# A helical minibinder against the ribonuclease P protein

A tyrosine near the target's N-terminus offers a binder both an aromatic ring to lie against and a hydroxyl for hydrogen bonding. It belongs to a site made mostly of loops on the protein component of ribonuclease P from Bacillota.

Target sequence: MLYTQPLNHNRDFCRMYSRGKSLAHPLLVTYVMKNKLGYNRLGITASKKIGNAVKRNRARRIIRQAYFQTEKQLGCGYDIVLVARGRTVLAKSTDLLPVFLSHAKKLGFLAQNITI

The binder has 71 residues and four helices.

Starting sequence: YESPKEVYREAKRAGSAEYIARRFYEFAKVLKEGKVSKEEIRGMRRIMRRNAGELSPAERRLLRRLFRHYL

Modelled complex:
Amino acid sequence: MLYTQPLNHNRDFCRMYSRGKSLAHPLLVTYVMKNKLGYNRLGITASKKIGNAVKRNRARRIIRQAYFQTEKQLGCGYDIVLVARGRTVLAKSTDLLPVFLSHAKKLGFLAQNITI
Amino acid sequence: YESPKEVYREAKRAGSAEYIARRFYEFAKVLKEGKVSKEEIRGMRRIMRRNAGELSPAERRLLRRLFRHYL
């Protein structure tokens, strides 16, 4: 990822779940909070309910690819958590693109024009 | 510090793609607040290093100028 640092600490995920804005779709749940870092942080989770480690890692790779393909369209200064769902494992990253971009628009973290 | 909008305009005059100029703008905003930790500076610099292959000499000079007080 070119413009995003990892969000790795469990306390950050817990804060996102309790305080973040969210949207759910059968392929993806998105949580977002504004941060003060000037860059984004991304966490990707896949619960044990999805399946074994191979299925969970596949779901994470699919989500990570979808994020990478859209990263340049996102605003700066957001903490983002993406949660895999059962159907995520059966999808392609290209199936997630419209879902994630719709969430980014509705949750307000698409890149905005800079007024000059 | 130059204003964030001036930094953005300078990046665009240097030929920056929009997403690069936006990164310069956002870094300038954070740096102008003056309450930036060393870890936050390292995070911003790490992102710009990953993009170093996409930066022109003019953009690299702008980047160095933007962070001159933290180098």

All structures and binding effects here are computed, not measured. Each mutant is made from the best design so far, and edited residues are always the binder's.

## The target's two ends and the surface between

The first mutant has valine in place of Tyr8, lysine in place of Tyr19 and threonine in place of Arg22. On helix 1, Tyr8 lies against target Ile114 and Ile116. On helix 2, Tyr19 meets target Tyr3 and hydrogen-bonds to Lys72, while Arg22 touches target Cys76, Ala111 and Ile114 and bonds to the Gln112 backbone. Versus the starting design, this mutant is predicted to bind worse. It has no reliable bound structure, so lost packing by three large side chains is only a plausible cause.

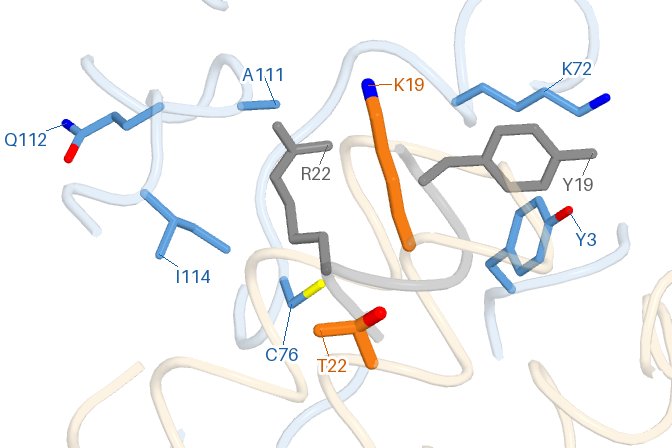
Threonine at 22 and lysine at 19, overlaid on the earlier pose near target Tyr3, Lys72 and Gln112, with old side chains gray, new ones orange and target residues blue. The close-ups each come from a single predicted structure, whose polar contacts are dashed; the text goes by what most predictions agree on, which may be fewer bonds.

Next come phenylalanine in place of Arg23, isoleucine in place of Phe27 and threonine in place of Gly43. On helix 2, Arg23 contacts target Tyr3 and Cys76, and Phe27 contacts target Gly38. Gly43, on helix 3, grazes target Tyr39. Relative to the start, predicted binding improves, and all three edits carry forward. Phe23 touches target Tyr3, Tyr39 and Cys76, and Thr43 meets target Gln5 and Tyr39, while Ile27 has no consistent partner. Better packing around the two tyrosines probably outweighs the hydrogen bonds lost by binder Tyr19, Arg46 and Arg50.

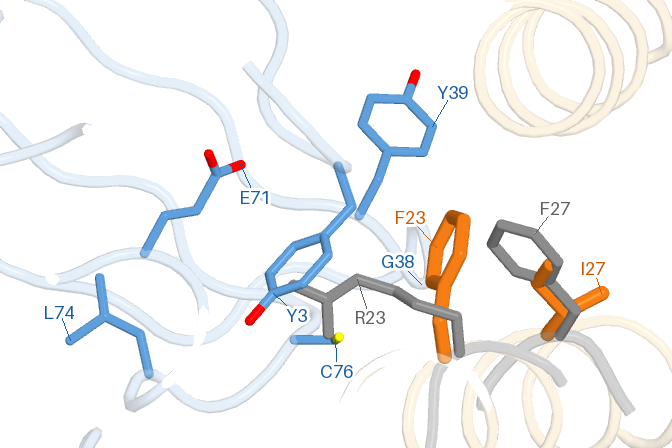
Phenylalanine at 23 and isoleucine at 27, with target Tyr3, Gly38, Tyr39 and Cys76.

Now take glutamine in place of Lys5, methionine in place of Tyr25 and serine in place of Arg50. Lys5 hydrogen-bonds to the backbone of target Thr115, Tyr25 rests on target Ile114, and Arg50 brushes the target's N-terminal segment. Where these edits are made, computed affinity falls steeply. No dependable pose emerges, but two edits affect contacts with the target's C-terminal tail, which may loosen.

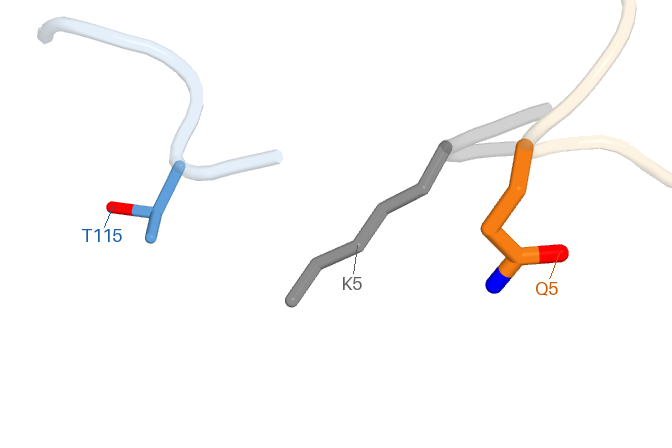
Glutamine at binder position 5, overlaid on the earlier pose beside target Thr115.

Another mutant puts tryptophan in place of Tyr8 and glutamine in place of Tyr19. Tyr8 covers target Ile114 and Ile116, and Tyr19 now touches target Leu2 and Lys72. In modelled binding, this mutant is severely impaired, and its placement is uncertain. Tryptophan may fit the tail poorly, or position 19 may miss its ring.

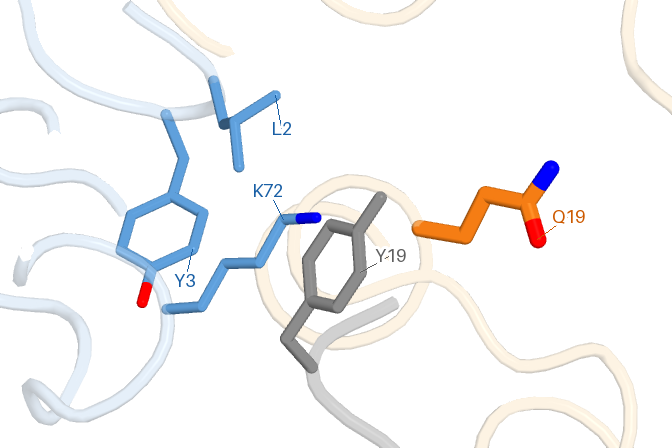
Glutamine at 19, overlaid on the earlier pose near target Leu2, Tyr3 and Lys72.

Consider leucine in place of Tyr8, serine in place of Val30 and phenylalanine in place of Asn51. Tyr8 contacts the target's tail isoleucines, Val30 meets target Leu37, and Asn51 hydrogen-bonds to the backbone of target Leu2. This mutant is dropped, as it is predicted to bind far worse. There is no trustworthy pose to inspect, though a phenylalanine side chain cannot make that hydrogen bond and serine offers leucine little nonpolar surface.

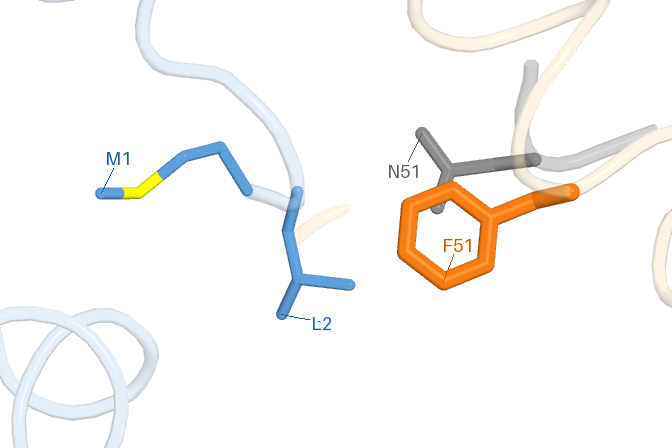
Phenylalanine at 51, overlaid on the earlier pose beside target Met1 and Leu2.

## Helices 2 and 3 across the site

The next edits are phenylalanine in place of Tyr19, which touches target Leu2 and Lys72, and isoleucine in place of Phe23, which sits among target Tyr3, Tyr39 and Cys76. Predicted recognition of the target is much poorer than in the best design so far, with no clear docking. A branched side chain may not reproduce the flat ring's fit at 23, although the missing hydroxyl at 19 could also matter.

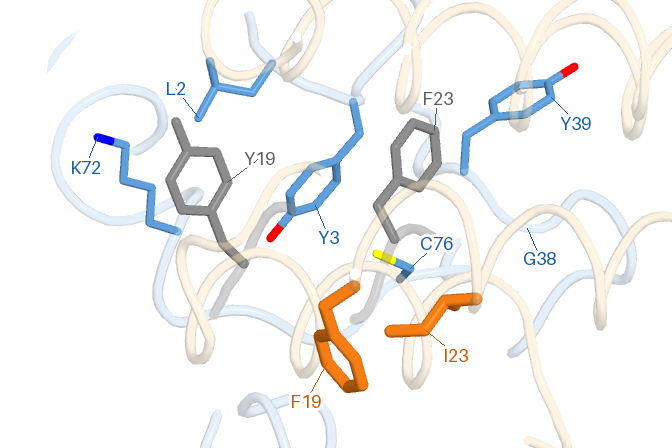
Phenylalanine at 19 and isoleucine at 23, overlaid on the earlier pose near target Tyr3, Tyr39, Lys72 and Cys76.

Two acidic residues change together, with serine in place of Glu26 and alanine in place of Glu40. Glu26 lies against target Cys76, and Glu40 against target Leu37. Versus the best design so far, this mutant is predicted to bind far better, and both edits stay. Ser26 touches target Gly38 and Cys76 and hydrogen-bonds to the Gly38 backbone. Binder Ile27 now reaches that glycine too, while Ala40 only skims the target. Glycine leaves its backbone accessible, which probably suits a short hydroxyl side chain. Removing two charges from nonpolar surroundings may also help.

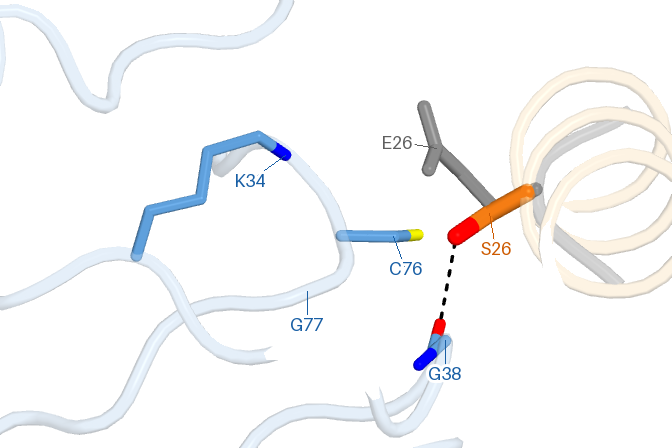
Serine at 26, with target Lys34, Gly38, Cys76 and Gly77.

Next are lysine in place of Arg22, valine in place of Ile47 and serine in place of Asn51. Here Arg22 touches target Ala111 and bonds to the Lys72 backbone. Ile47 spans target Tyr3, Gln5 and Tyr39, and Asn51 bonds to the backbone of target Leu2. Relative to the best design so far, computed binding deteriorates. Lys22 finds target Gln112 and Ile114, but Val47 keeps only target Gln5, Ser51 loses the hydrogen bond, and binder Arg9 leaves target Ile116. The shorter side chains on helix 3 seem to lack the reach.

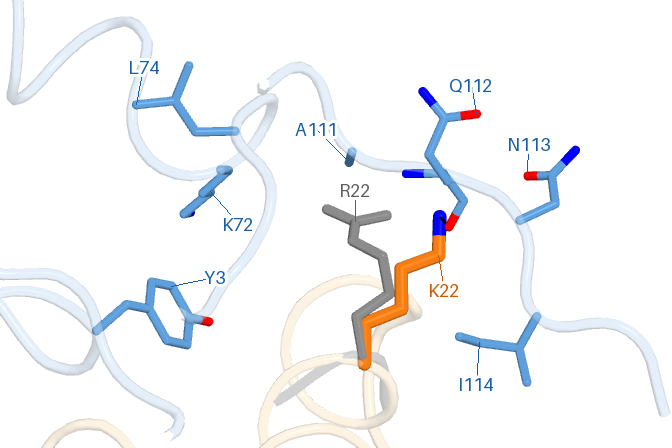
Lysine at 22, with target Lys72, Ala111, Gln112 and Ile114.

Now try alanine in place of Glu33, lysine in place of Glu54 and lysine in place of Arg60. Only Glu54, on helix 3, reaches the target, lightly touching Leu2. Where these edits are made, predicted affinity climbs, and all three are retained. Lys54 rests against target Leu2, plausibly through its methylene chain, while the other two make no lasting contact. That packing may help, but so may the loss of negative charge.

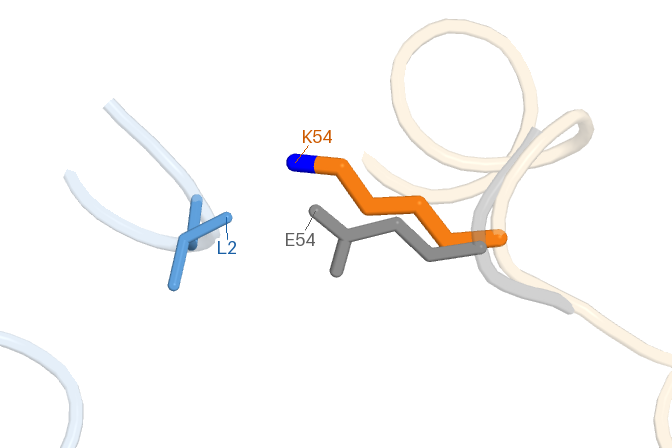
Lysine at 54, beside target Leu2.

The following mutant has threonine in place of Arg22 and serine in place of Arg50. Arg22 currently touches target Ala111 and bonds to the Gln112 backbone, while Arg50 grazes target Met1, Thr4 and Gln5. Binding-wise, the mutant is predicted to be impaired. Thr22 only brushes target Cys76 and Ser50 has no regular contact, although binder Tyr19 gains target Tyr3. Arginine's length probably matters at one or both positions.

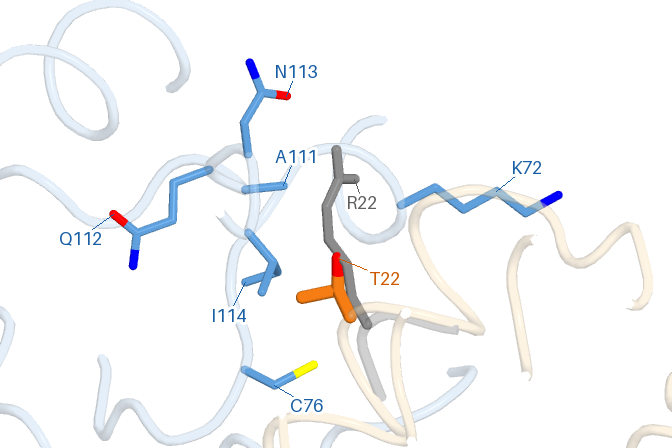
Threonine at 22, with target Cys76, Ala111, Gln112 and Ile114.

## The face opposite target Tyr3 and Cys76

Three helix 2 rings are edited, with phenylalanine in place of Tyr19, alanine in place of Phe23 and leucine in place of Tyr25. Tyr19 meets target Leu2 and Lys72, Phe23 meets target Tyr3, Tyr39 and Cys76, and Tyr25 meets target Ile114. The mutant is discarded, since it is expected to bind far worse. Its position on the target is unresolved, but alanine would likely leave a gap at 23.

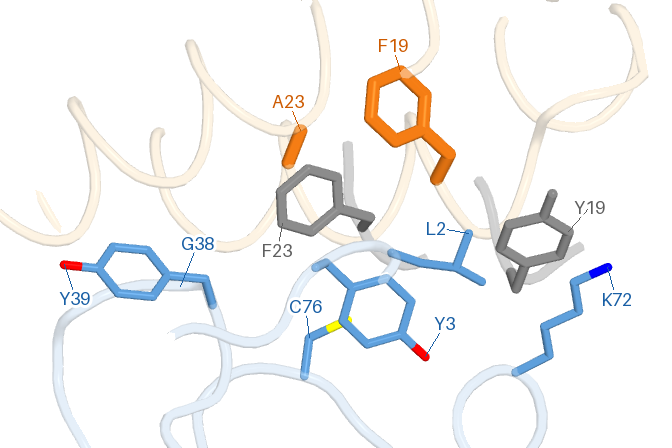
Phenylalanine at 19 and alanine at 23, overlaid on the earlier pose near target Tyr3, Tyr39, Lys72 and Cys76.

Then come isoleucine in place of Phe23, leucine in place of Ser26 and proline in place of Thr43. Phe23 and Thr43 share target Tyr39, and Ser26 bonds to the backbone of target Gly38. Modelled recognition is far poorer than in the best design so far, and no convincing complex results. Each edit is a suspect: isoleucine removes a ring, leucine removes a hydroxyl, and proline tends to disrupt helices.

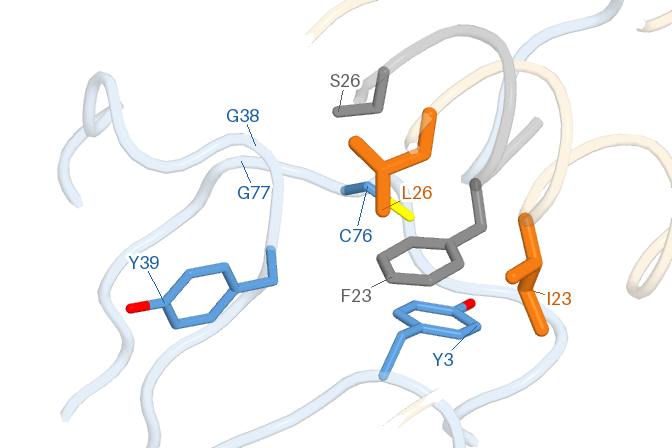
Leucine at 26 and isoleucine at 23, with target Tyr3, Gly38, Tyr39 and Cys76.

Another combination is phenylalanine in place of Tyr19, glutamate in place of Ser26 and alanine in place of Val30. Tyr19 contacts target Leu2 and Lys72, Ser26 contacts target Gly38 and Cys76, and Val30 contacts target Lys36 and Leu37. Versus the best design so far, it is predicted to bind far worse. The binder shifts. Phe19 keeps its partners and adds target Tyr3, but Glu26 lacks serine's hydrogen bond and Ala30 scarcely reaches the loop. Binder Lys5, Ile27 and Lys54 also lose contacts, suggesting that a poor fit at this loop can unsettle distant parts of the interface.

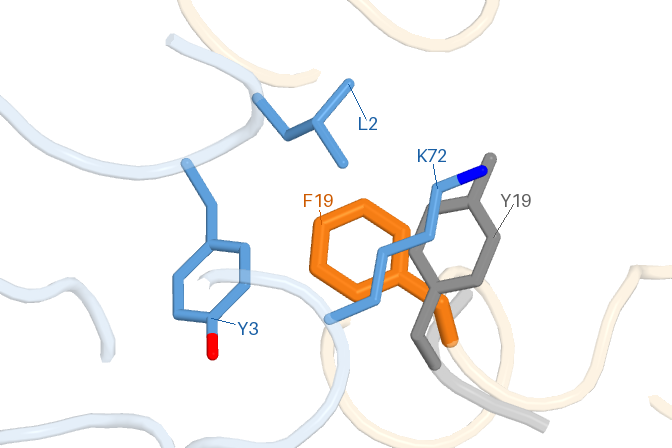
Phenylalanine at 19, with target Leu2, Tyr3 and Lys72.

Next we have arginine in place of Tyr19, histidine in place of Phe23 and histidine in place of Asn51. Tyr19 touches target Leu2 and Lys72, Phe23 touches target Tyr3, Tyr39 and Cys76, and Asn51 bonds to the target's Leu2 backbone. Relative to the best design so far, predicted binding deteriorates sharply. Without a settled pose the cause is unclear, though histidine may be too small and polar for position 23.

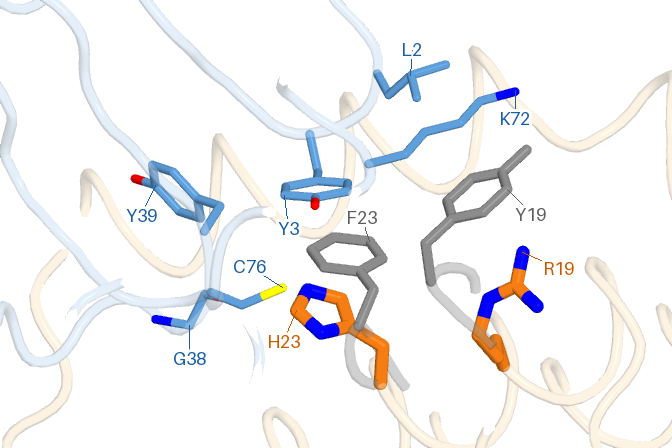
Histidine at 23 and arginine at 19, overlaid on the earlier pose near target Tyr3, Tyr39, Lys72 and Cys76.

Now consider histidine in place of Tyr19, isoleucine in place of Met44 and serine in place of His69. Tyr19 lies against target Leu2 and Lys72, Met44 against target Tyr39, and His69, on helix 4, has no stable target contact. Where these edits are made, computed affinity rises, and all three carry forward. His19 touches target Tyr3 and Lys72 and hydrogen-bonds to Tyr3. Ile44 keeps target Tyr39, and Ser69 stays off the interface. A compact polar ring may suit position 19, but no mutant isolates its contribution.

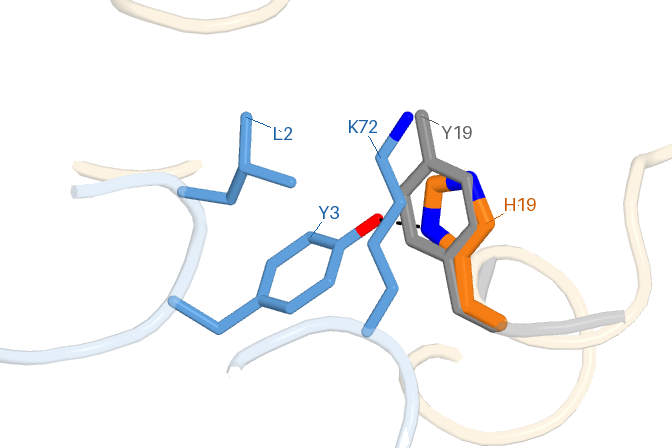
Histidine at 19, with target Leu2, Tyr3 and Lys72.

## Around and behind the contact face

This mutant has arginine in place of Glu39, leucine in place of Met48 and arginine in place of Gly53, all helix 3 positions without sustained target contact. In predicted binding it is about unchanged, and the edits are not kept. The new side chains do not engage the target either. Binder His19 loses its hydrogen bond, and Ser26 and Ile27 lose some packing, so the contacts do not explain the even result.

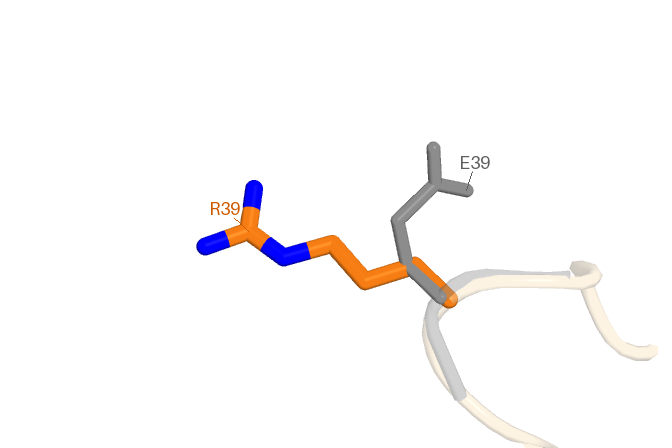
Arginine at binder position 39, with no target residue close enough to draw.

On helix 2, take leucine in place of Ile20, which grazes target Tyr3, and leucine in place of Phe24, which has no regular target partner. The mutant is dropped, with far worse predicted binding and no reliable pose. Direct contacts cannot account for this. These residues may instead support the fold that positions the neighbouring Phe23.

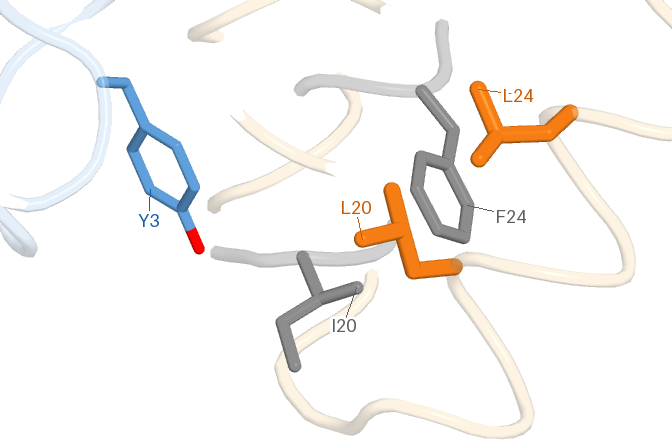
Leucines at 20 and 24, overlaid on the earlier pose near target Tyr3.

## The whole interface

The best design overall is predicted to bind far better than the start. It carries His19, Phe23, Ser26, Ile27, Ala33, Ala40, Thr43, Ile44, Lys54, Lys60 and Ser69.

Final sequence: YESPKEVYREAKRAGSAEHIARFFYSIAKVLKAGKVSKEAIRTIRRIMRRNAGKLSPAEKRLLRRLFRSYL

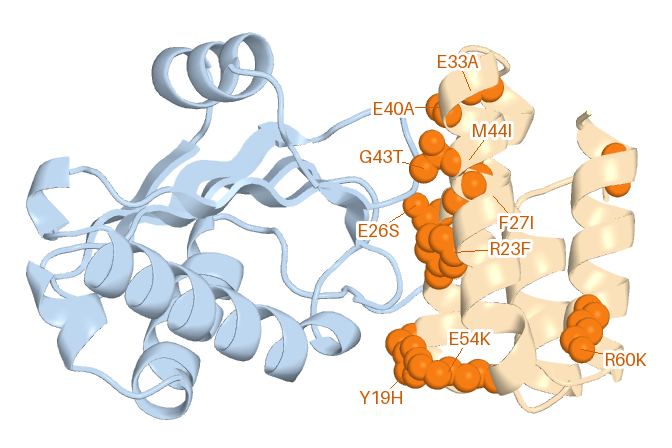
The final complex, with the target pale blue, the binder pale orange and side chains that differ from the start as orange spheres.

Because edits come in groups, preferences at single positions are inferences. The predictions favor a largely nonpolar centre, with Phe23 against target Tyr3, Tyr39 and Cys76, and branched Thr43, Ile44 and Ile47 around target Tyr39. Beside it, they favor a hydrogen-bonding ring at 19 for target Tyr3, a small hydroxyl at 26 for the backbone of target Gly38, and aliphatic residues at 27 and 30 along that loop.

At the edges, they favor side chains with reach. Binder Tyr8, Arg9, Arg22 and Tyr25 cover the target's tail isoleucines, while Lys5, Arg50 and Asn51 hydrogen-bond to backbone at the target's two ends. The predictions argue against replacing Phe23 or Tyr8, enlarging Ser26, shortening the side chains at 22, 30, 47 and 51, or disturbing Ile20 and Phe24 behind the contact face.